# Redesigning a minibinder for YoeB

The target is the putative mRNA interferase YoeB.

Target sequence: MSQKTKLQNKKAATENAQVSFTTIGWEDFEHWRASDTKIHAEICRLIGECMRTPFEGLGKPEPLKGDLSGYWSRRITKEHRFVYYFSAGMLTVIACRYHY

Starting binder: MEEEVEELLKKVDKDALIFIFKFLEENGIILSDSEKEEKKAHKKFIKEFKKKFPKGPKSSAAINLLFREARSIYKKMSKEEFEKLLEYLKSQ

Predicted starting complex, target first:
């Protein structure tokens, strides 16, 4: 087995990063897409940022506690938060409307 | 539909879930066209829920997500289905 084939197999195994939405996350995402293109664009920026650096960067990411332990929050605006879960290369958008 | 309700029952007991659905019936589902009115309804719900179910979820964020999950289910139900769900929950 060649060195090039080993690298290709390794690369293929890591290329399928995924973003998923809970029902609430998707409803919020569609709400913003339909009603406020600036907020929608910021959410898309936060999604991209989470895939690159899930726990640092844009929006002052903070871990949530208590009943929501395991989830993280980033600021979209003063009134709205991006709540997510990240594990094993998969981002799950829990909600992206309202302040929790 | 039953599966979604069962997921909620993993988070709160039947009495709390009945309260949420009755709140939605009485107060809530129609306010989506005004963010101000919807935010006001969310705050009212959280306050009343914490007062009535002090042993349930304590964070406002968790309670708000629970409320929104129940609302998503409620929107999908006919009136007849909703009445049957309430009867089922009460009989438990």
């Amino acid at each position: 087995m060649s060195q090039k084939t080993k690298l290709q197999n390794k690369k293929a195994a890591t290329e399928n990063a995924q973003v998923s939405f809970t029902t609430i996350g998707w409803e919020d995402f569609e709400h913003w897409r339909a009603s406020d293109t600036k907020i929608h664009a910021e959410i898309c920026r936060l999604i991209g940022e989470c895939m690159r650096t899930p726990f640092e960067g844009l929006g002052k990411p903070e871990p949530l506690k208590g009943d929501l332990s395991g989830y993280w929050s980033r600021r979209i605006t003063k009134e709205h938060r991006f709540v997510y879960y990240f594990s094993a290369g998969m981002l799950t958008v829990i909600a992206c409307r309202y302040h929790y | 539909m039953e599966e979604e309700v069962e997921e909620l029952l993993k988070k709160v007991d039947k009495d709390a879930l009945i309260f949420i659905f009755k709140f939605l019936e009485e107060n809530g589902i129609i306010l989506s066209d005004s963010e101000k009115e919807e935010k006001k309804a969310h705050k009212k719900f959280i306050k009343e829920f914490k007062k009535k179910f002090p042993k349930g979820p304590k964070s406002s964020a968790a309670i708000n997500l629970l409320f929104r999950e129940a609302r998503s289910i409620y929107k999908k139900m006919s009136k007849e289905e909703f009445e049957k769900l309430l009867e089922y929950l009460k009989s438990q």

Every structure and effect described here is predicted, and none comes from a binding measurement.

## Mutant 1: positions 59 and 62

For serine 59 to asparagine with alanine 62 to phenylalanine, the model expects binding to rise. Both binder positions face the target's loop at Asp67 and Leu68. Asn59 rests against both residues, replacing serine's backbone hydrogen bond to Asp67. Phe62 keeps alanine's partners but offers more nonpolar surface, which may suit the leucine. The pair becomes the reference.

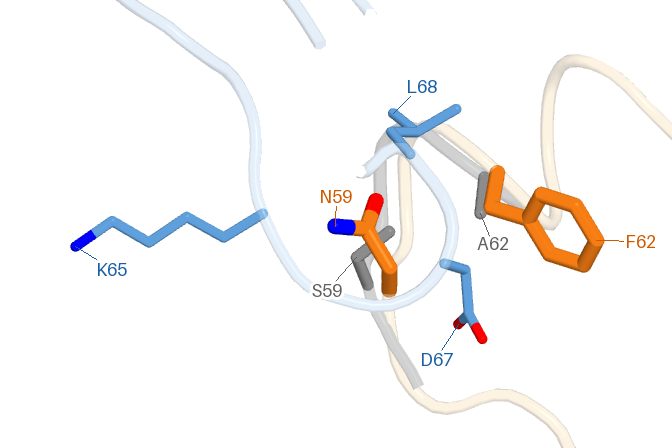
Serine 59 to asparagine and alanine 62 to phenylalanine beside target Lys65, Asp67 and Leu68, with old side chains gray, new ones orange and target residues blue. Each close-up shows one of several predicted models, with close polar atoms joined by dashes; some don't hold up in repeat predictions, and the text doesn't count them.

## Mutant 2: positions 38 and 59

Relative to the reference, glutamate 38 to glutamine with asparagine 59 to leucine weakens the predicted interaction. Neutral Gln38, in helix 3, still touches target Tyr98 but loses the hydrogen bond to it and the salt bridge with target Arg97. Leu59 only grazes the loop that asparagine lay against. Either loss could be responsible.

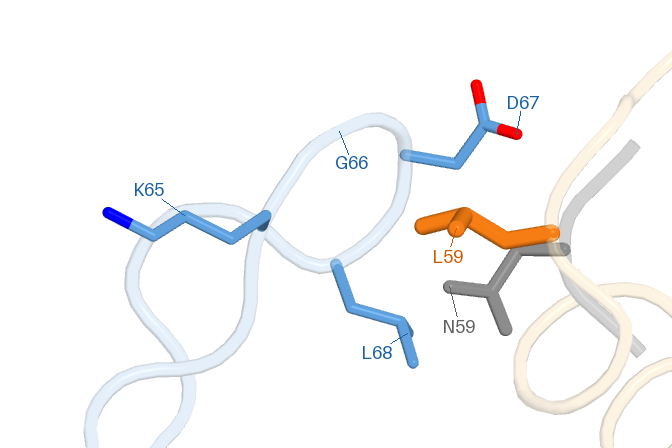
Asparagine 59 to leucine near target Lys65, Asp67 and Leu68.

## Mutant 3: positions 58 and 62

Following lysine 58 to tyrosine and phenylalanine 62 to alanine, computed affinity decreases sharply. Lys58 only brushed target Asp67, while Phe62 covered Asp67 and Leu68. Losing that ring may hurt, but the model cannot place this mutant reliably, so the cause is uncertain.

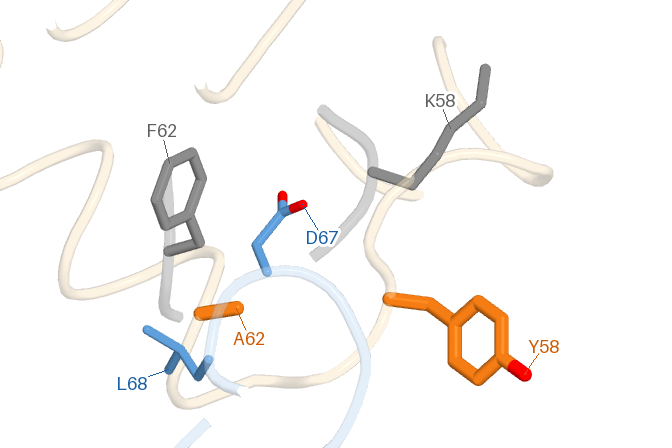
Lysine 58 to tyrosine and phenylalanine 62 to alanine near target Asp67 and Leu68.

## Mutant 4: positions 62 and 68

The variant with phenylalanine 62 to alanine and arginine 68 to glutamine probably binds less strongly, according to the model. In the reference, the binder's Arg68 reaches from helix 4 to touch target Ile24 and form a salt bridge with Asp28. Glutamine lacks the necessary charge, though the Phe62 ring is gone too and no dependable pose emerges.

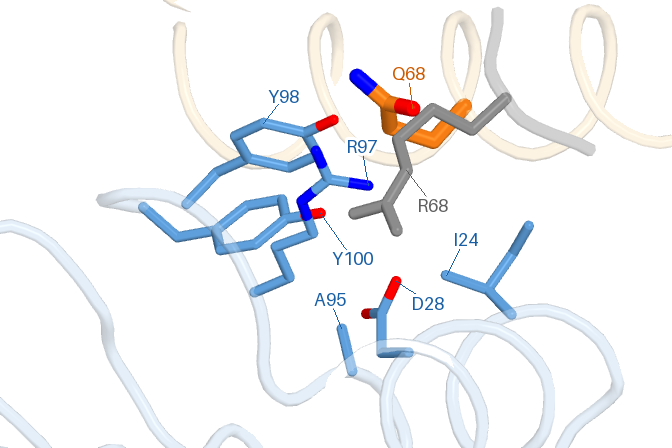
Arginine 68 to glutamine near target Ile24, Asp28 and Arg97.

## Mutant 5: positions 42 and 57

With histidine 42 to phenylalanine and proline 57 to tyrosine, the binder is predicted to hold the target less tightly than the reference. His42 lay against target Tyr98, and Pro57 skimmed Asp67. Neither new ring finds a lasting partner, so aromatic bulk alone seems insufficient here.

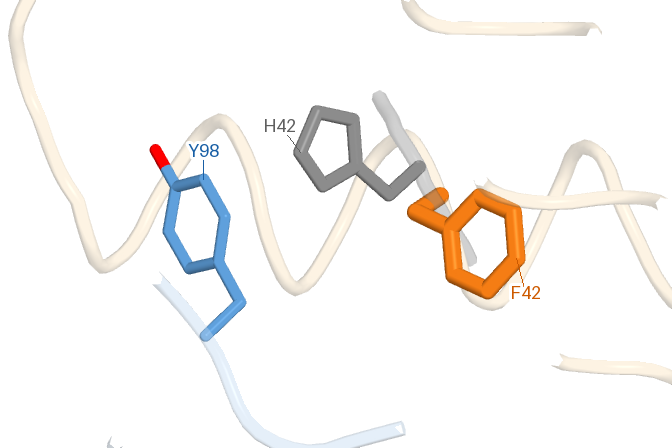
Histidine 42 to phenylalanine beside target Tyr98.

## Mutant 6: positions 39 and 62

For lysine 39 to alanine with phenylalanine 62 to tyrosine, the model expects binding to fall. Lysine's long chain leaned on target Tyr98, whereas alanine just grazes Tyr100. Tyr62 keeps phenylalanine's partners, making position 39 the visible loss, although the added hydroxyl could also carry a cost.

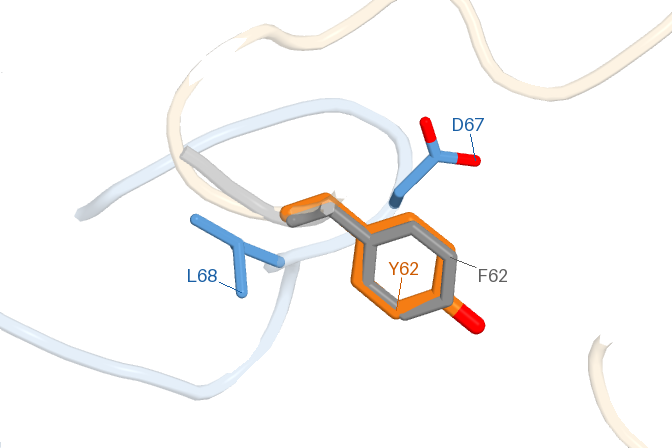
Phenylalanine 62 to tyrosine beside target Asp67 and Leu68.

## Mutant 7: positions 57 and 68

Relative to the reference, proline 57 to threonine with arginine 68 to phenylalanine makes the modelled interaction much weaker. Pro57 had little contact to lose, while phenylalanine cannot replace arginine's salt bridge with target Asp28. That is a plausible cause, but the binder's placement is too uncertain to confirm it.

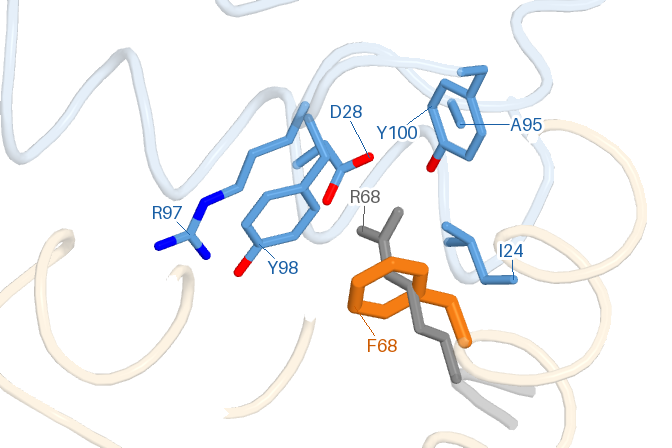
Arginine 68 to phenylalanine near target Ile24 and Asp28.

## Mutant 8: positions 4 and 38

Predicted affinity decreases following glutamate 4 to glycine and glutamate 38 to arginine. Arg38 puts a positive charge near target Arg97, probably turning attraction into repulsion. Position 4 makes no stable target contact either way, though glycine could loosen helix 1.

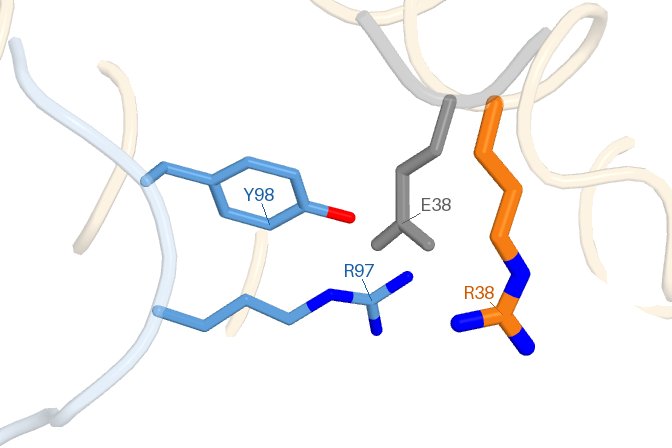
Glutamate 38 to arginine beside target Arg97 and Tyr98.

## Mutant 9: positions 58 and 68

The variant with lysine 58 to arginine and arginine 68 to glutamate probably binds far less strongly, by the model's estimate. Position 58 keeps its charge, while position 68 turns negative where it once paired with target Asp28. Repulsion is a reasonable inference, though there is no trustworthy pose to inspect.

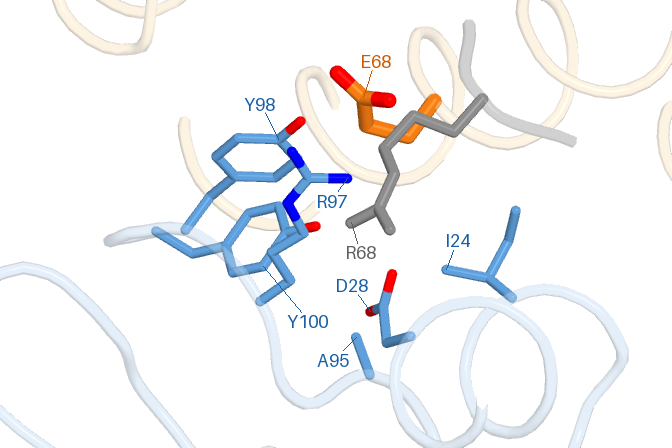
Arginine 68 to glutamate near target Ile24 and Asp28.

## Mutant 10: positions 39 and 68

With lysine 39 to tryptophan and arginine 68 to phenylalanine, the binder is predicted to grip much less tightly than the reference. Rings replace the flexible, positive side chains that met target Tyr98 and Asp28. As with every Arg68 replacement so far, the model settles on no convincing arrangement.

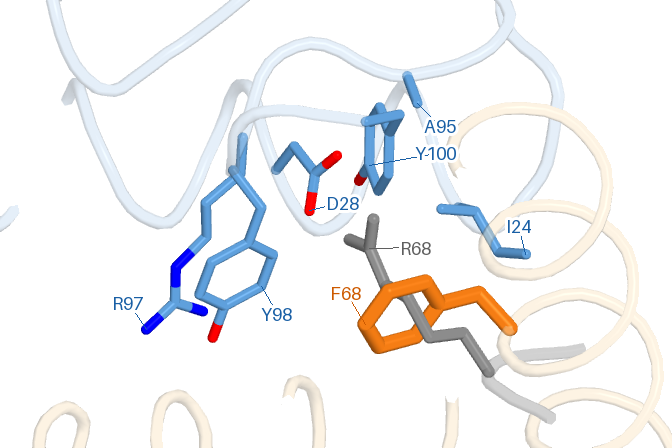
Arginine 68 to phenylalanine near target Ile24, Asp28 and Tyr98.

## Mutant 11: positions 4 and 38

For glutamate 4 to glutamine with glutamate 38 to serine, the model expects binding to fall. Position 4 stays out of the interface. Ser38 still touches and hydrogen bonds to target Tyr98, but the Arg97 salt bridge disappears, as does binder Lys39's contact with Tyr98. Glutamate's charge and reach seem useful.

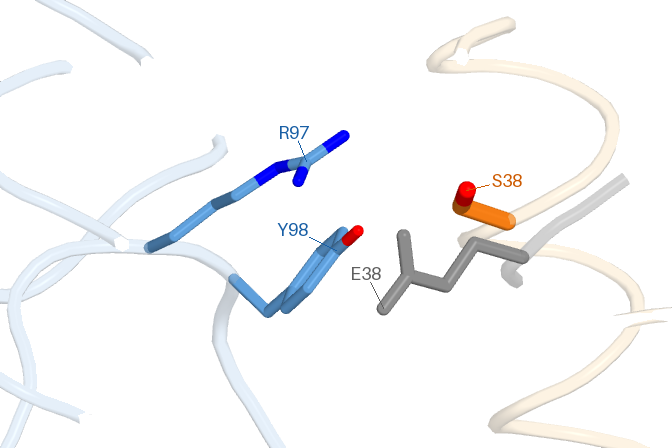
Glutamate 38 to serine beside target Arg97 and Tyr98.

## Mutant 12: positions 62 and 69

Relative to the reference, phenylalanine 62 to tyrosine with glutamate 69 to leucine weakens the computed interaction. Tyr62 adds hydrogen bonding to target Asp67, and Leu69 settles against target Ile24, which glutamate only brushed. However, the binder shifts, giving up contacts from Lys39, Asn59 and Asn64 while gaining others through Leu8. The losses may outweigh the gains.

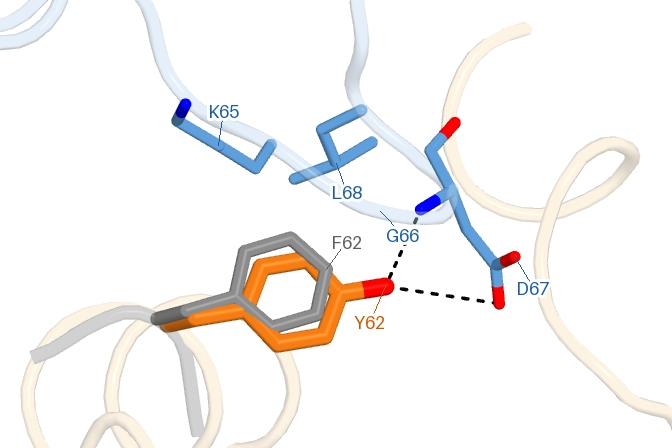
Phenylalanine 62 to tyrosine near target Asp67 and Leu68, with the old binder superimposed on the new pose.

## Mutant 13: positions 38 and 62

Following glutamate 38 to serine and phenylalanine 62 to alanine, predicted affinity decreases. Ser38 hydrogen bonds to target Tyr98 but cannot form the Arg97 salt bridge, and Ala62 meets the target loop with less surface. A new salt bridge from binder Lys39 to target Glu79 apparently fails to compensate.

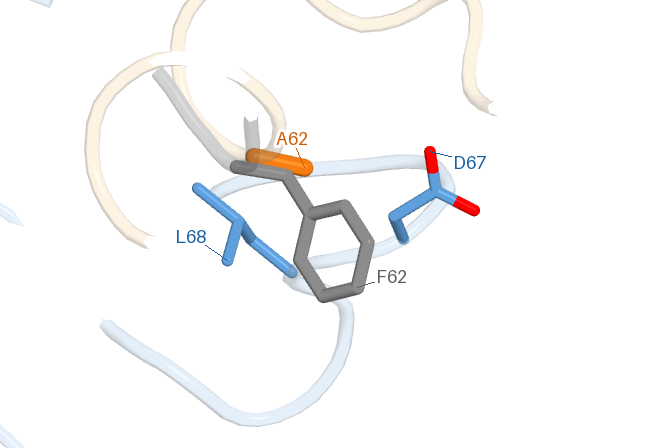
Phenylalanine 62 to alanine beside target Asp67 and Leu68.

## Mutant 14: positions 59 and 61

The variant with asparagine 59 to aspartate and alanine 61 to methionine probably binds far more strongly, according to the model. Ala61 hardly reached target Leu68 and Tyr100. Methionine's long, flexible chain nestles against Leu68 and Val83, likely burying hydrophobic surface. Asp59 keeps asparagine's contacts and adds a hydrogen bond from its backbone to target Asp67, while binder Lys43 now meets Tyr100. Both substitutions join Phe62 in the new reference.

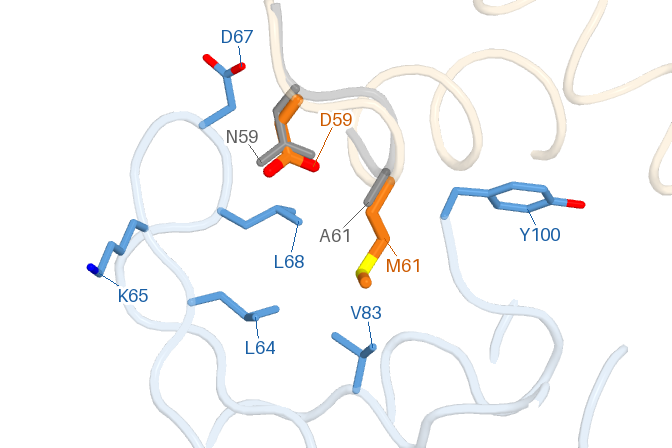
Asparagine 59 to aspartate and alanine 61 to methionine near target Asp67, Leu68, Val83 and Tyr100.

## Mutant 15: positions 59 and 88

With aspartate 59 to serine and tyrosine 88 to phenylalanine, the binder is predicted to bind less tightly than the reference. Ser59 retains the backbone hydrogen bond to target Asp67 but no longer touches Leu68. Position 88, in helix 5, has no lasting target contact, so position 59 is the likelier cause.

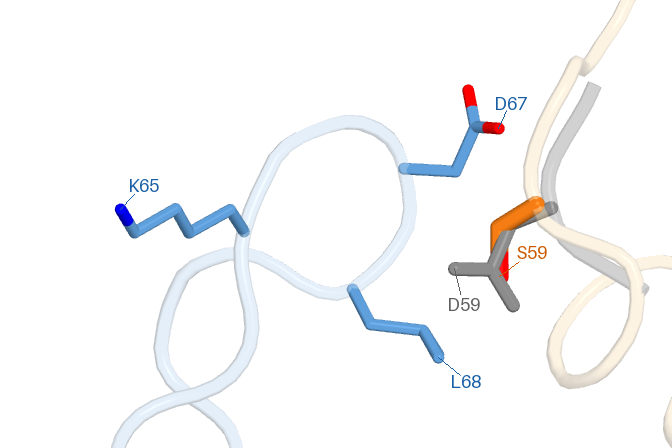
Aspartate 59 to serine beside target Asp67 and Leu68.

## Mutant 16: positions 35 and 61

For glutamate 35 to tyrosine with methionine 61 to glycine, the model expects binding to fall. Tyr35 lies against target Glu79, His80 and Tyr98 but loses glutamate's hydrogen bond to His80. Gly61 gives up Val83, scarcely reaches Leu68 and may destabilize helix 4. Either substitution could explain the decline.

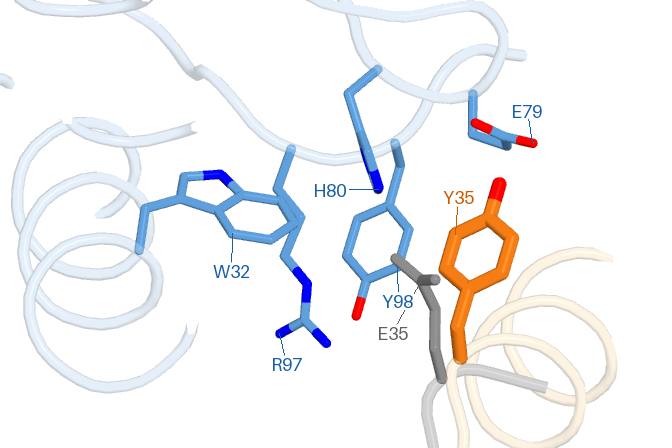
Glutamate 35 to tyrosine near target Glu79, His80 and Tyr98.

## The final design

Mutant 14 is the best overall, with a confidently modelled interface and much stronger predicted binding than the start. It carries serine 59 to aspartate, alanine 61 to methionine and alanine 62 to phenylalanine.

Final binder: MEEEVEELLKKVDKDALIFIFKFLEENGIILSDSEKEEKKAHKKFIKEFKKKFPKGPKDSMFINLLFREARSIYKKMSKEEFEKLLEYLKSQ

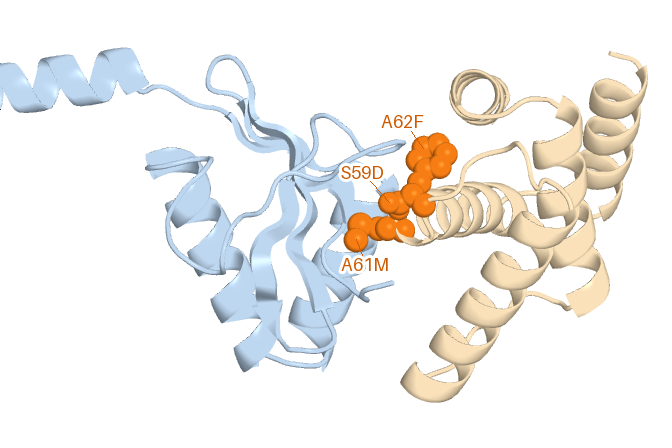
The final complex, with the target pale blue, the binder pale orange and side chains that differ from the start as orange spheres.

## What YoeB wants from a binder

Substitutions always came in pairs, so individual preferences are inferred. The predictions favor substantial nonpolar side chains at the start of helix 4: Met61 against target Leu68 and Val83, and Phe62 against Asp67 and Leu68. Just before them, Asp59 touches the same target loop and hydrogen bonds to it through its backbone.

Further along, the predictions favor a long, positive Arg68 opposite target Asp28. In helix 3, they favor keeping Glu35, Glu38, Lys39 and His42 around target Tyr98, with His42 also reaching Tyr100. Glu38 was preferred to every replacement, although its Arg97 salt bridge is not seen in the final model.

The changes to avoid, on these predictions, are removing the positive charge at 68, adding one at 38, shrinking 61 or 62, and swapping the polar side chains of helix 3 for bulky rings.